User: A phenylalanine lies among the helical residues of this site, with tyrosines and a tryptophan nearby. The target is a fungal-type protein kinase domain-containing protein from Physalacriaceae, possibly just one domain of it.

Target: MLLSLEDSSQGYKFHATNKIGTALWQYECVLWVNPQSEDSMPVTFTKIGRIPEDWDYSYLDYFLNSIPMCTPDTDRAREPRFTCRVWFREAIRTLHAAEMFVKCADVDALERDLVTKATAAEYMRRSIPLPRFLTTNAVDAEGWL

Starting minibinder: MKPDKITLKLLLDDGGSVTFTISRKELKELAKKSKVFRFIYYAVKMADYLGGKPSFVFKIKFKDLPPRFRRNN

Structure prediction before any mutation:
Amino acid sequence: MLLSLEDSSQGYKFHATNKIGTALWQYECVLWVNPQSEDSMPVTFTKIGRIPEDWDYSYLDYFLNSIPMCTPDTDRAREPRFTCRVWFREAIRTLHAAEMFVKCADVDALERDLVTKATAAEYMRRSIPLPRFLTTNAVDAEGWL
Amino acid sequence: MKPDKITLKLLLDDGGSVTFTISRKELKELAKKSKVFRFIYYAVKMADYLGGKPSFVFKIKFKDLPPRFRRNN
């Protein structure tokens, strides 16, 4: 999950990541700078939400840091192993339930749409070298505010 | 079945603290007028999704404490 600054050249990345050894997952918020190399460049940016004008990344960091590093009951049957994708779905559900930043009633529809868009963009990368800025019908892009 | 009221303990930057109960409706009204209480309001809503809890602790600046919650001595 990425919060970009208004200049679009950098932002903050919010993710679950694991450490060497056992699958020891932890939350991380890092400064993200738009990569200078095509190998590291994201193929798409899809807008999923909005923060209030007077809020910064530290508010989103606080809330995302509270999400448990375990598979929630709603995902357990289909995806019992915790991964960054499991974390992402719970993050979206949590933000939606709290009525902040992201308004997404169906996180599975969102995930399917993001995968479809990323797959299509990767296929076309040699023909369209710049990252694509997309929207999705799986969210209200203006969020709650 | 969440209780309507929660307990807030606010740790002040002068070393003091204030503890009081507040309804979610009252907290929402404070959130309209204060960036600090808007943050607290959303933290409460997120905790409600994650299973809920009856009490919360936050660090705030004394200047952000509404006058009605300040001690009158």

How do they meet?

Expert: The binder lays its second helix across that phenylalanine, target F63, reaching target D54 at one end and E90 at the other. Every structure and effect here comes from a model's assessment of the interface, not from measurement.

User: The first mutant has M46V and Y49G. Binder M46 touches target F63, S66, I67, T94 and M100, while Y49 hydrogen-bonds to E90 and rests against R93, T94 and A97. What happens?

Expert: Computed binding goes down, and the model cannot place the binder reliably. Both edits remove bulk, and glycine is poor in helices, so either could be responsible.

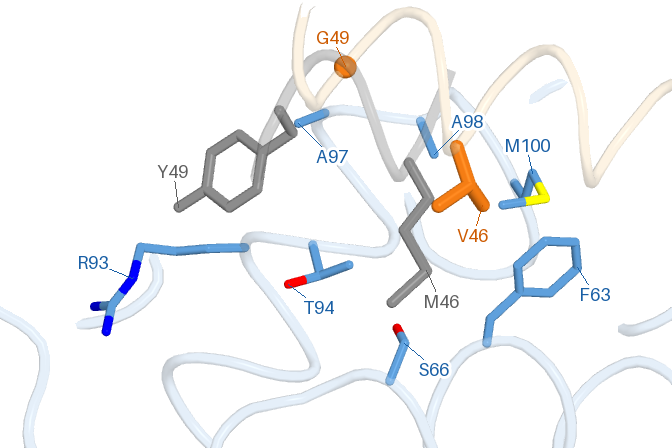
M46V and Y49G near target F63, T94 and A97, with old side chains gray, new ones orange and target residues blue. The close-ups each come from a single predicted structure, whose polar contacts are dashed; only those that persist from model to model count as bonds in the text.

User: What about K35R, K45R, M46R and Y49F? Binder K35 contacts target Y59 and D54's backbone; K45 touches A98 and forms a salt bridge with E99.

Expert: This mutant is less likely to bind, by the model, and its position is uncertain. Arginine at 46 would bring charge into a largely nonpolar patch, one possible cause among several.

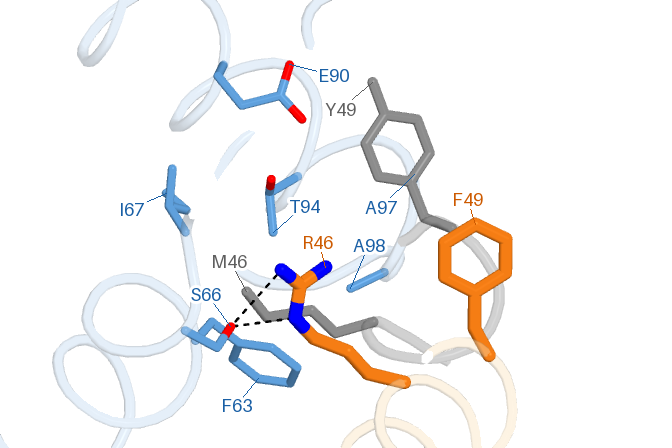
M46R and Y49F near target F63, I67 and E90.

User: And R38E, F39L, Y49F and L50A? Binder R38 pairs with target D54 and touches W55, F39 meets Y59, Y62 and F63, and L50 grazes S66, P68, E90 and T94.

Expert: Computed binding falls, with no dependable arrangement, so the start remains the running best. Glutamate at 38 may repel D54, and phenylalanine at 49 lacks the hydroxyl that bonded to E90.

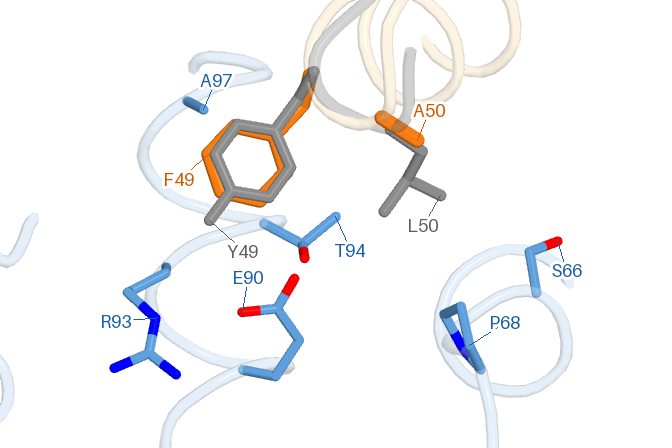
Y49F and L50A overlaid on the earlier pose, near target S66, P68 and E90.

User: Suppose the edits are F39M and Y42S. Binder F39 sits against those target aromatics, and Y42 against W55, F63 and M100.

Expert: Computed binding goes up sharply, making this the running best. M39 keeps the aromatic contacts and adds W55. S42 touches F63, A98 and M100 and hydrogen-bonds to A98's backbone. Elsewhere, binder R38 gains target M100 and a bond to E99's backbone, and binder Y41 bonds to E99. Replacing two rings with a flexible chain and a small one probably lets the helix settle more snugly, though neither edit is isolated.

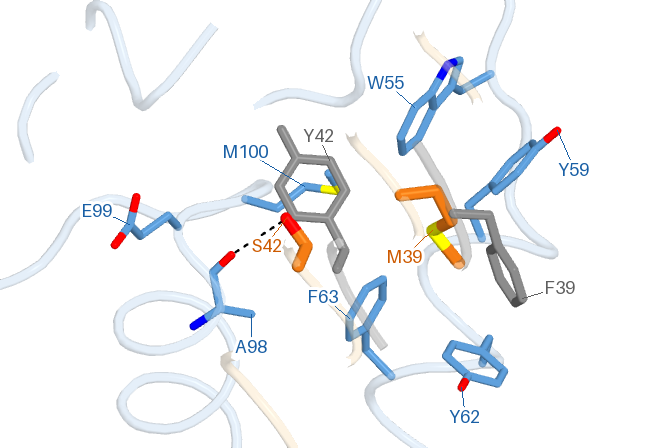
Y42S and F39M among target W55, Y59, F63 and A98.

User: On that background, what do L30I and D48E do? Neither original residue has a lasting target contact.

Expert: Computed binding is essentially unchanged, and the running best stays. The replacements also make no lasting contact, which likely explains it. Binder K28 gains a salt bridge with target E99, and M39 trades Y62 for M100, to no net effect.

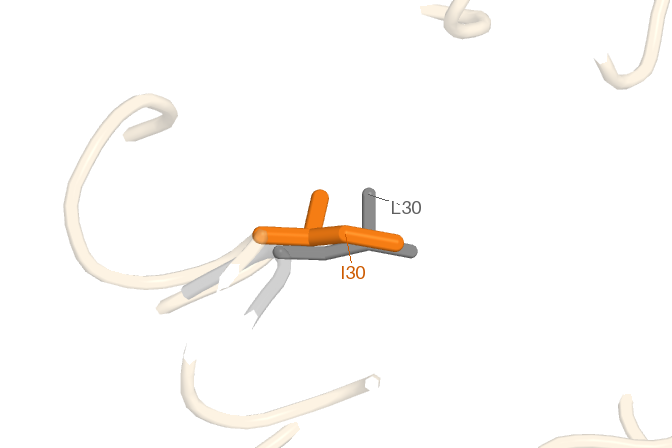
L30I, with no target residue near enough to draw.

User: Take M39Y, Y41Q, S42V and Y49D. Binder M39 lies in the target's aromatic cluster, Y41 bonds to E99, S42 to A98 and Y49 to E90.

Expert: By the model, this one is far less likely to bind, and no trustworthy complex emerges. Valine lacks serine's hydroxyl, and aspartate at 49 would face the acidic E90; both may contribute.

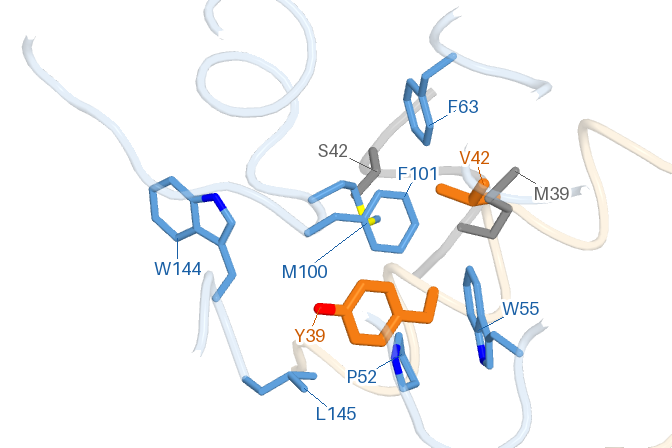
M39Y and S42V near target W55, F63 and M100.

User: How about M39F, I40V, S42N and A47L? Binder M39 and S42 share target F63, while I40 and A47 hold no regular contact.

Expert: Computed binding goes down. F39 touches the same aromatics, N42 bonds to the backbones of A98 and E99, and V40 and L47 stay clear. Binder A43 shifts from target Y62 to F63, binder F56 picks up Y62, and R38 loses M100 and its E99 bond. The larger side chains may be reseating the helix.

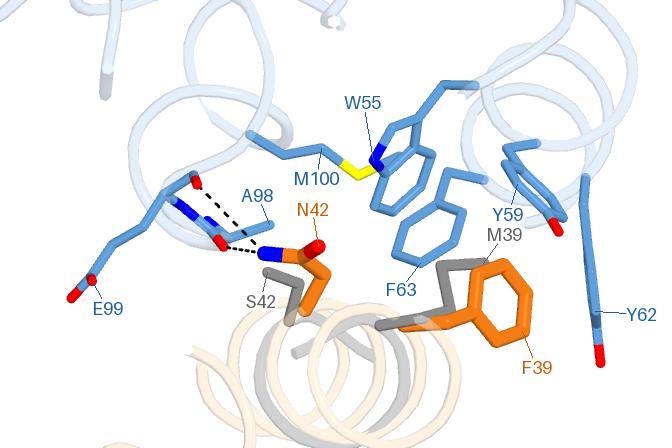
M39F and S42N beside target Y62, F63, A98 and E99.

User: And M39I, S42N, M46W and Y49D? In the running best, binder M46 touches target F63, S66 and T94, between the contacts of S42 and Y49.

Expert: The drop in computed binding is large, and the placement is unreliable. Tryptophan may be too bulky there, but the whole contacting face changes at once.

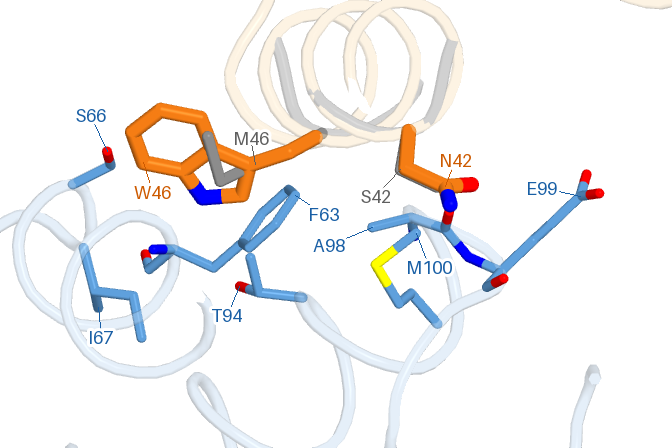
M46W and S42N overlaid on the earlier pose, near target F63, T94 and A98.

User: What follows from S42D, A43E, F58Y and R68E? Binder S42 bonds to target A98, A43 rests on Y62, F58 brushes Y62 from a strand, and loop residue R68 has no persistent partner.

Expert: The mutant is much less likely to bind, by the model, which finds no convincing fit. Acids at 42 and 43 would probably have to shed water against nonpolar surface, which is costly.

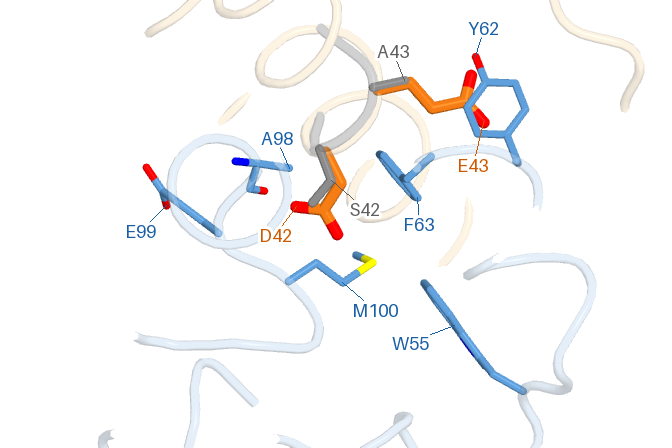
S42D and A43E overlaid on the earlier pose, near target Y62, F63 and M100.

User: What about M39F and S42N alone, where the binder meets target W55, the neighbouring aromatics and A98?

Expert: Down goes computed binding again, so I40V and A47L are not needed for a decline. F39 lacks the W55 contact, while N42 keeps a bond to A98's backbone. As before, binder A43 moves to target F63 and R38 loses E99 and M100. That repetition suggests the methionine and serine pair seats the helix better.

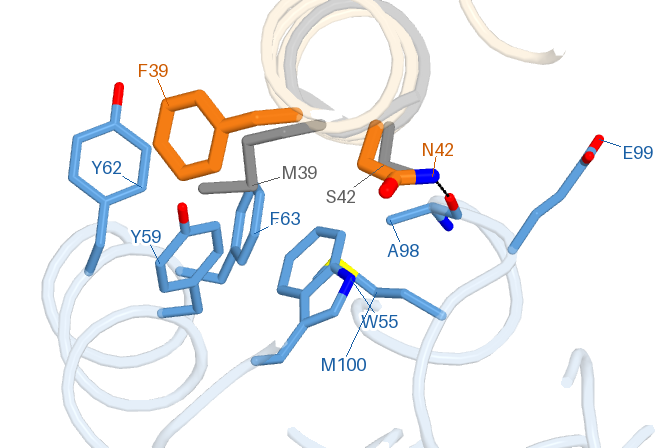
S42N and M39F among target W55, F63, A98 and M100.

User: Consider K35R, K45P, Y49F and F58R. Binder K35 now only skims target D54 and W55, K45 pairs with E99, Y49 bonds to E90, and F58 brushes Y62.

Expert: Computed binding falls steeply, leaving the binder's position in doubt. Proline is a plausible cause, since it both removes the salt bridge and disrupts a helix.

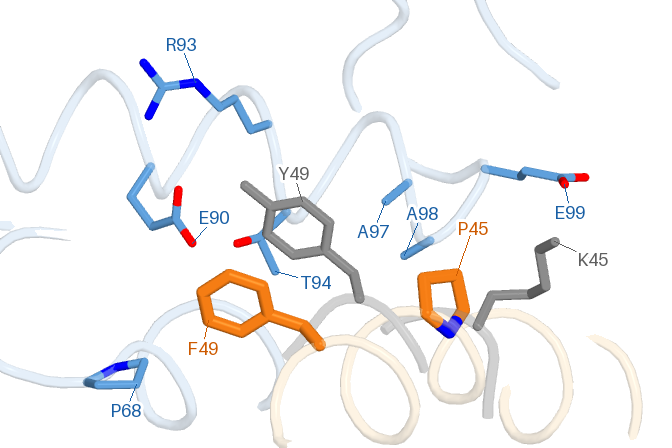
Y49F and K45P overlaid on the earlier pose, near target E90, A98 and E99.

User: And K45Q with L50K? Binder K45 has its salt bridge to target E99, and L50 leans on S66.

Expert: The model rates this mutant less likely to bind. Q45 still touches A98 but offers E99 only a neutral hydrogen bond, and K50 just grazes S66, I67 and P68. Losing either the charge pairing or leucine's packing could account for it.

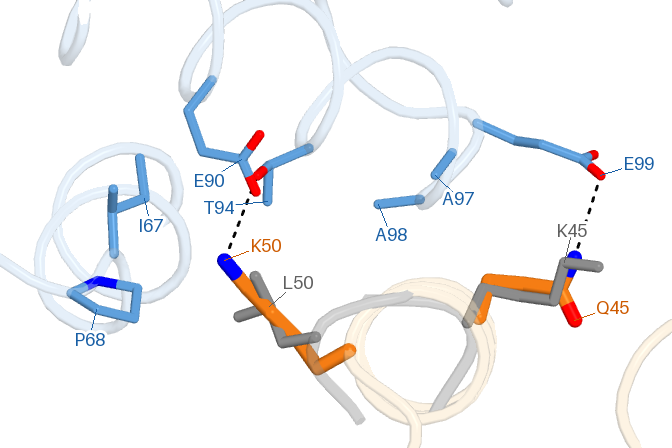
K45Q and L50K near target I67, P68, A98 and E99.

User: What of R38M and K45M? Both binder residues engage target E99, and R38 also lies against M100 and L145.

Expert: Computed binding goes down a long way, without a credible pose. Methionine keeps much of the length but neither the charge nor the hydrogen-bond donors, which suggests this target loop needs polar partners.

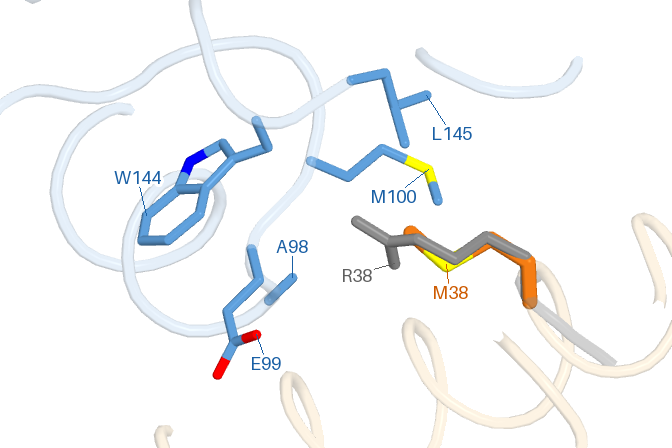
R38M overlaid on the earlier pose, near target E99, M100 and L145.

User: How do M46F and Y49F fare? The original binder residues share target T94, with M46 reaching F63 and Y49 reaching E90.

Expert: They leave the binder far less likely to bind, by the model, and its docking uncertain. A rigid ring may fit poorly where methionine bends, or the missing hydroxyl may matter.

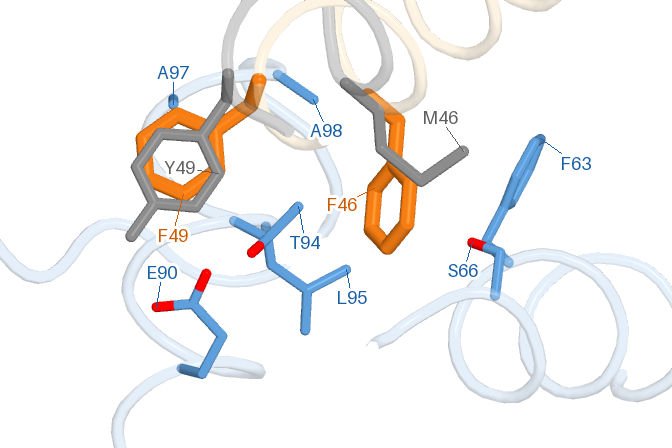
M46F and Y49F near target F63, E90 and T94.

User: And M46E with F58R, where binder M46 covers target F63 and F58 lightly meets Y62?

Expert: Computed binding declines heavily, and no placement is secure. Burying glutamate against F63 is likely unfavorable, though arginine in the strand could also disturb the binder's fold.

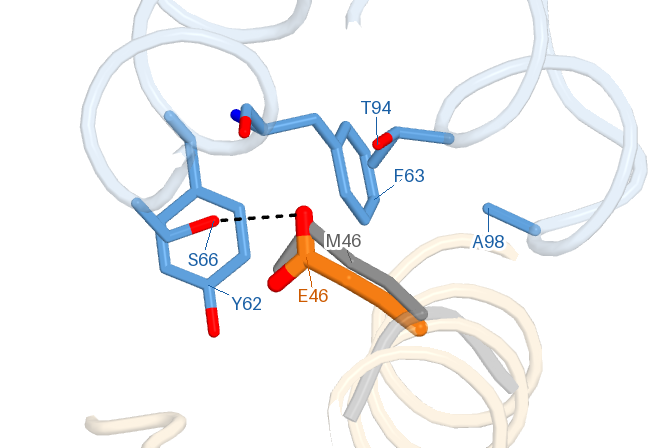
M46E near target F63, S66 and T94.

User: What about L12F, F20V, K25E and L50R? Of these binder residues, only L50 keeps a target contact, with S66.

Expert: Computed binding goes up, and this becomes the running best. R50 hydrogen-bonds to S66's side chain and backbone and to T94, while the other replacements stay off the interface. Arginine's branched tip can bridge polar groups in a way lysine at 50 does not. That makes L50R the likeliest contributor, although the others could act through the fold.

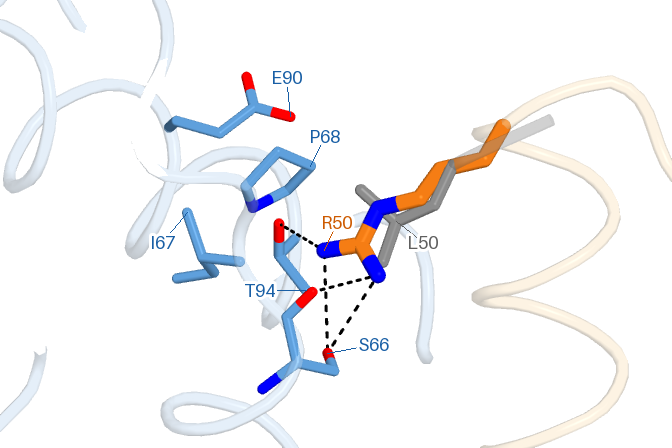
L50R beside target S66, P68 and T94.

User: Which design is best overall, and what does this target want?

Expert: That mutant, carrying L12F, F20V, K25E, F39M, Y42S and L50R, has a confidently modelled interface and is far more likely to bind than the start, by the model.

Final sequence: MKPDKITLKLLFDDGGSVTVTISREELKELAKKSKVFRMIYSAVKMADYRGGKPSFVFKIKFKDLPPRFRRNN

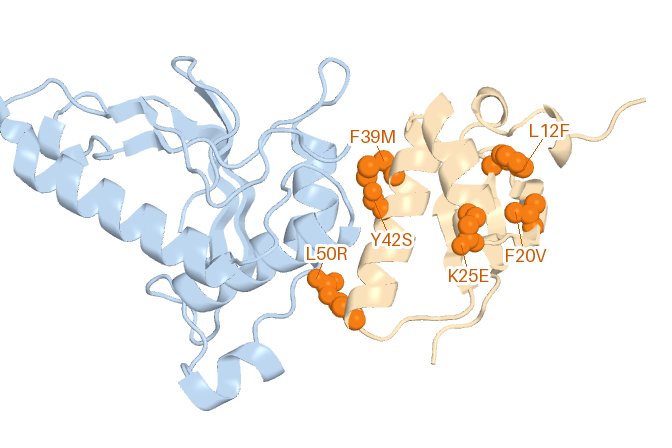
The final complex, with the target pale blue, the binder pale orange and side chains that differ from the start as orange spheres.

The predictions favor a helix with a flexible nonpolar centre and polar edges. Binder M39 fills the target's W55, Y59, Y62 and F63 cluster, and M46 covers F63, S66 and T94. Between them, small residues fit: S42 bonding to A98's backbone and A43 against Y62. Binder R38, Y41 and K45 supply hydrogen bonds and positive charge to target E99, and K35 bonds to D54's backbone. At the other end, binder Y49 bonds to target E90 and R93, and R50 to S66 and T94.

The predictions disfavor rings at 39 and 42 together, charge or extra bulk at 46, acids along the contacting face, proline or glycine within the helix, and loss of the charges at 38 and 45 or the tyrosine at 49. Every mutant combines edits, so each single-position preference remains an inference.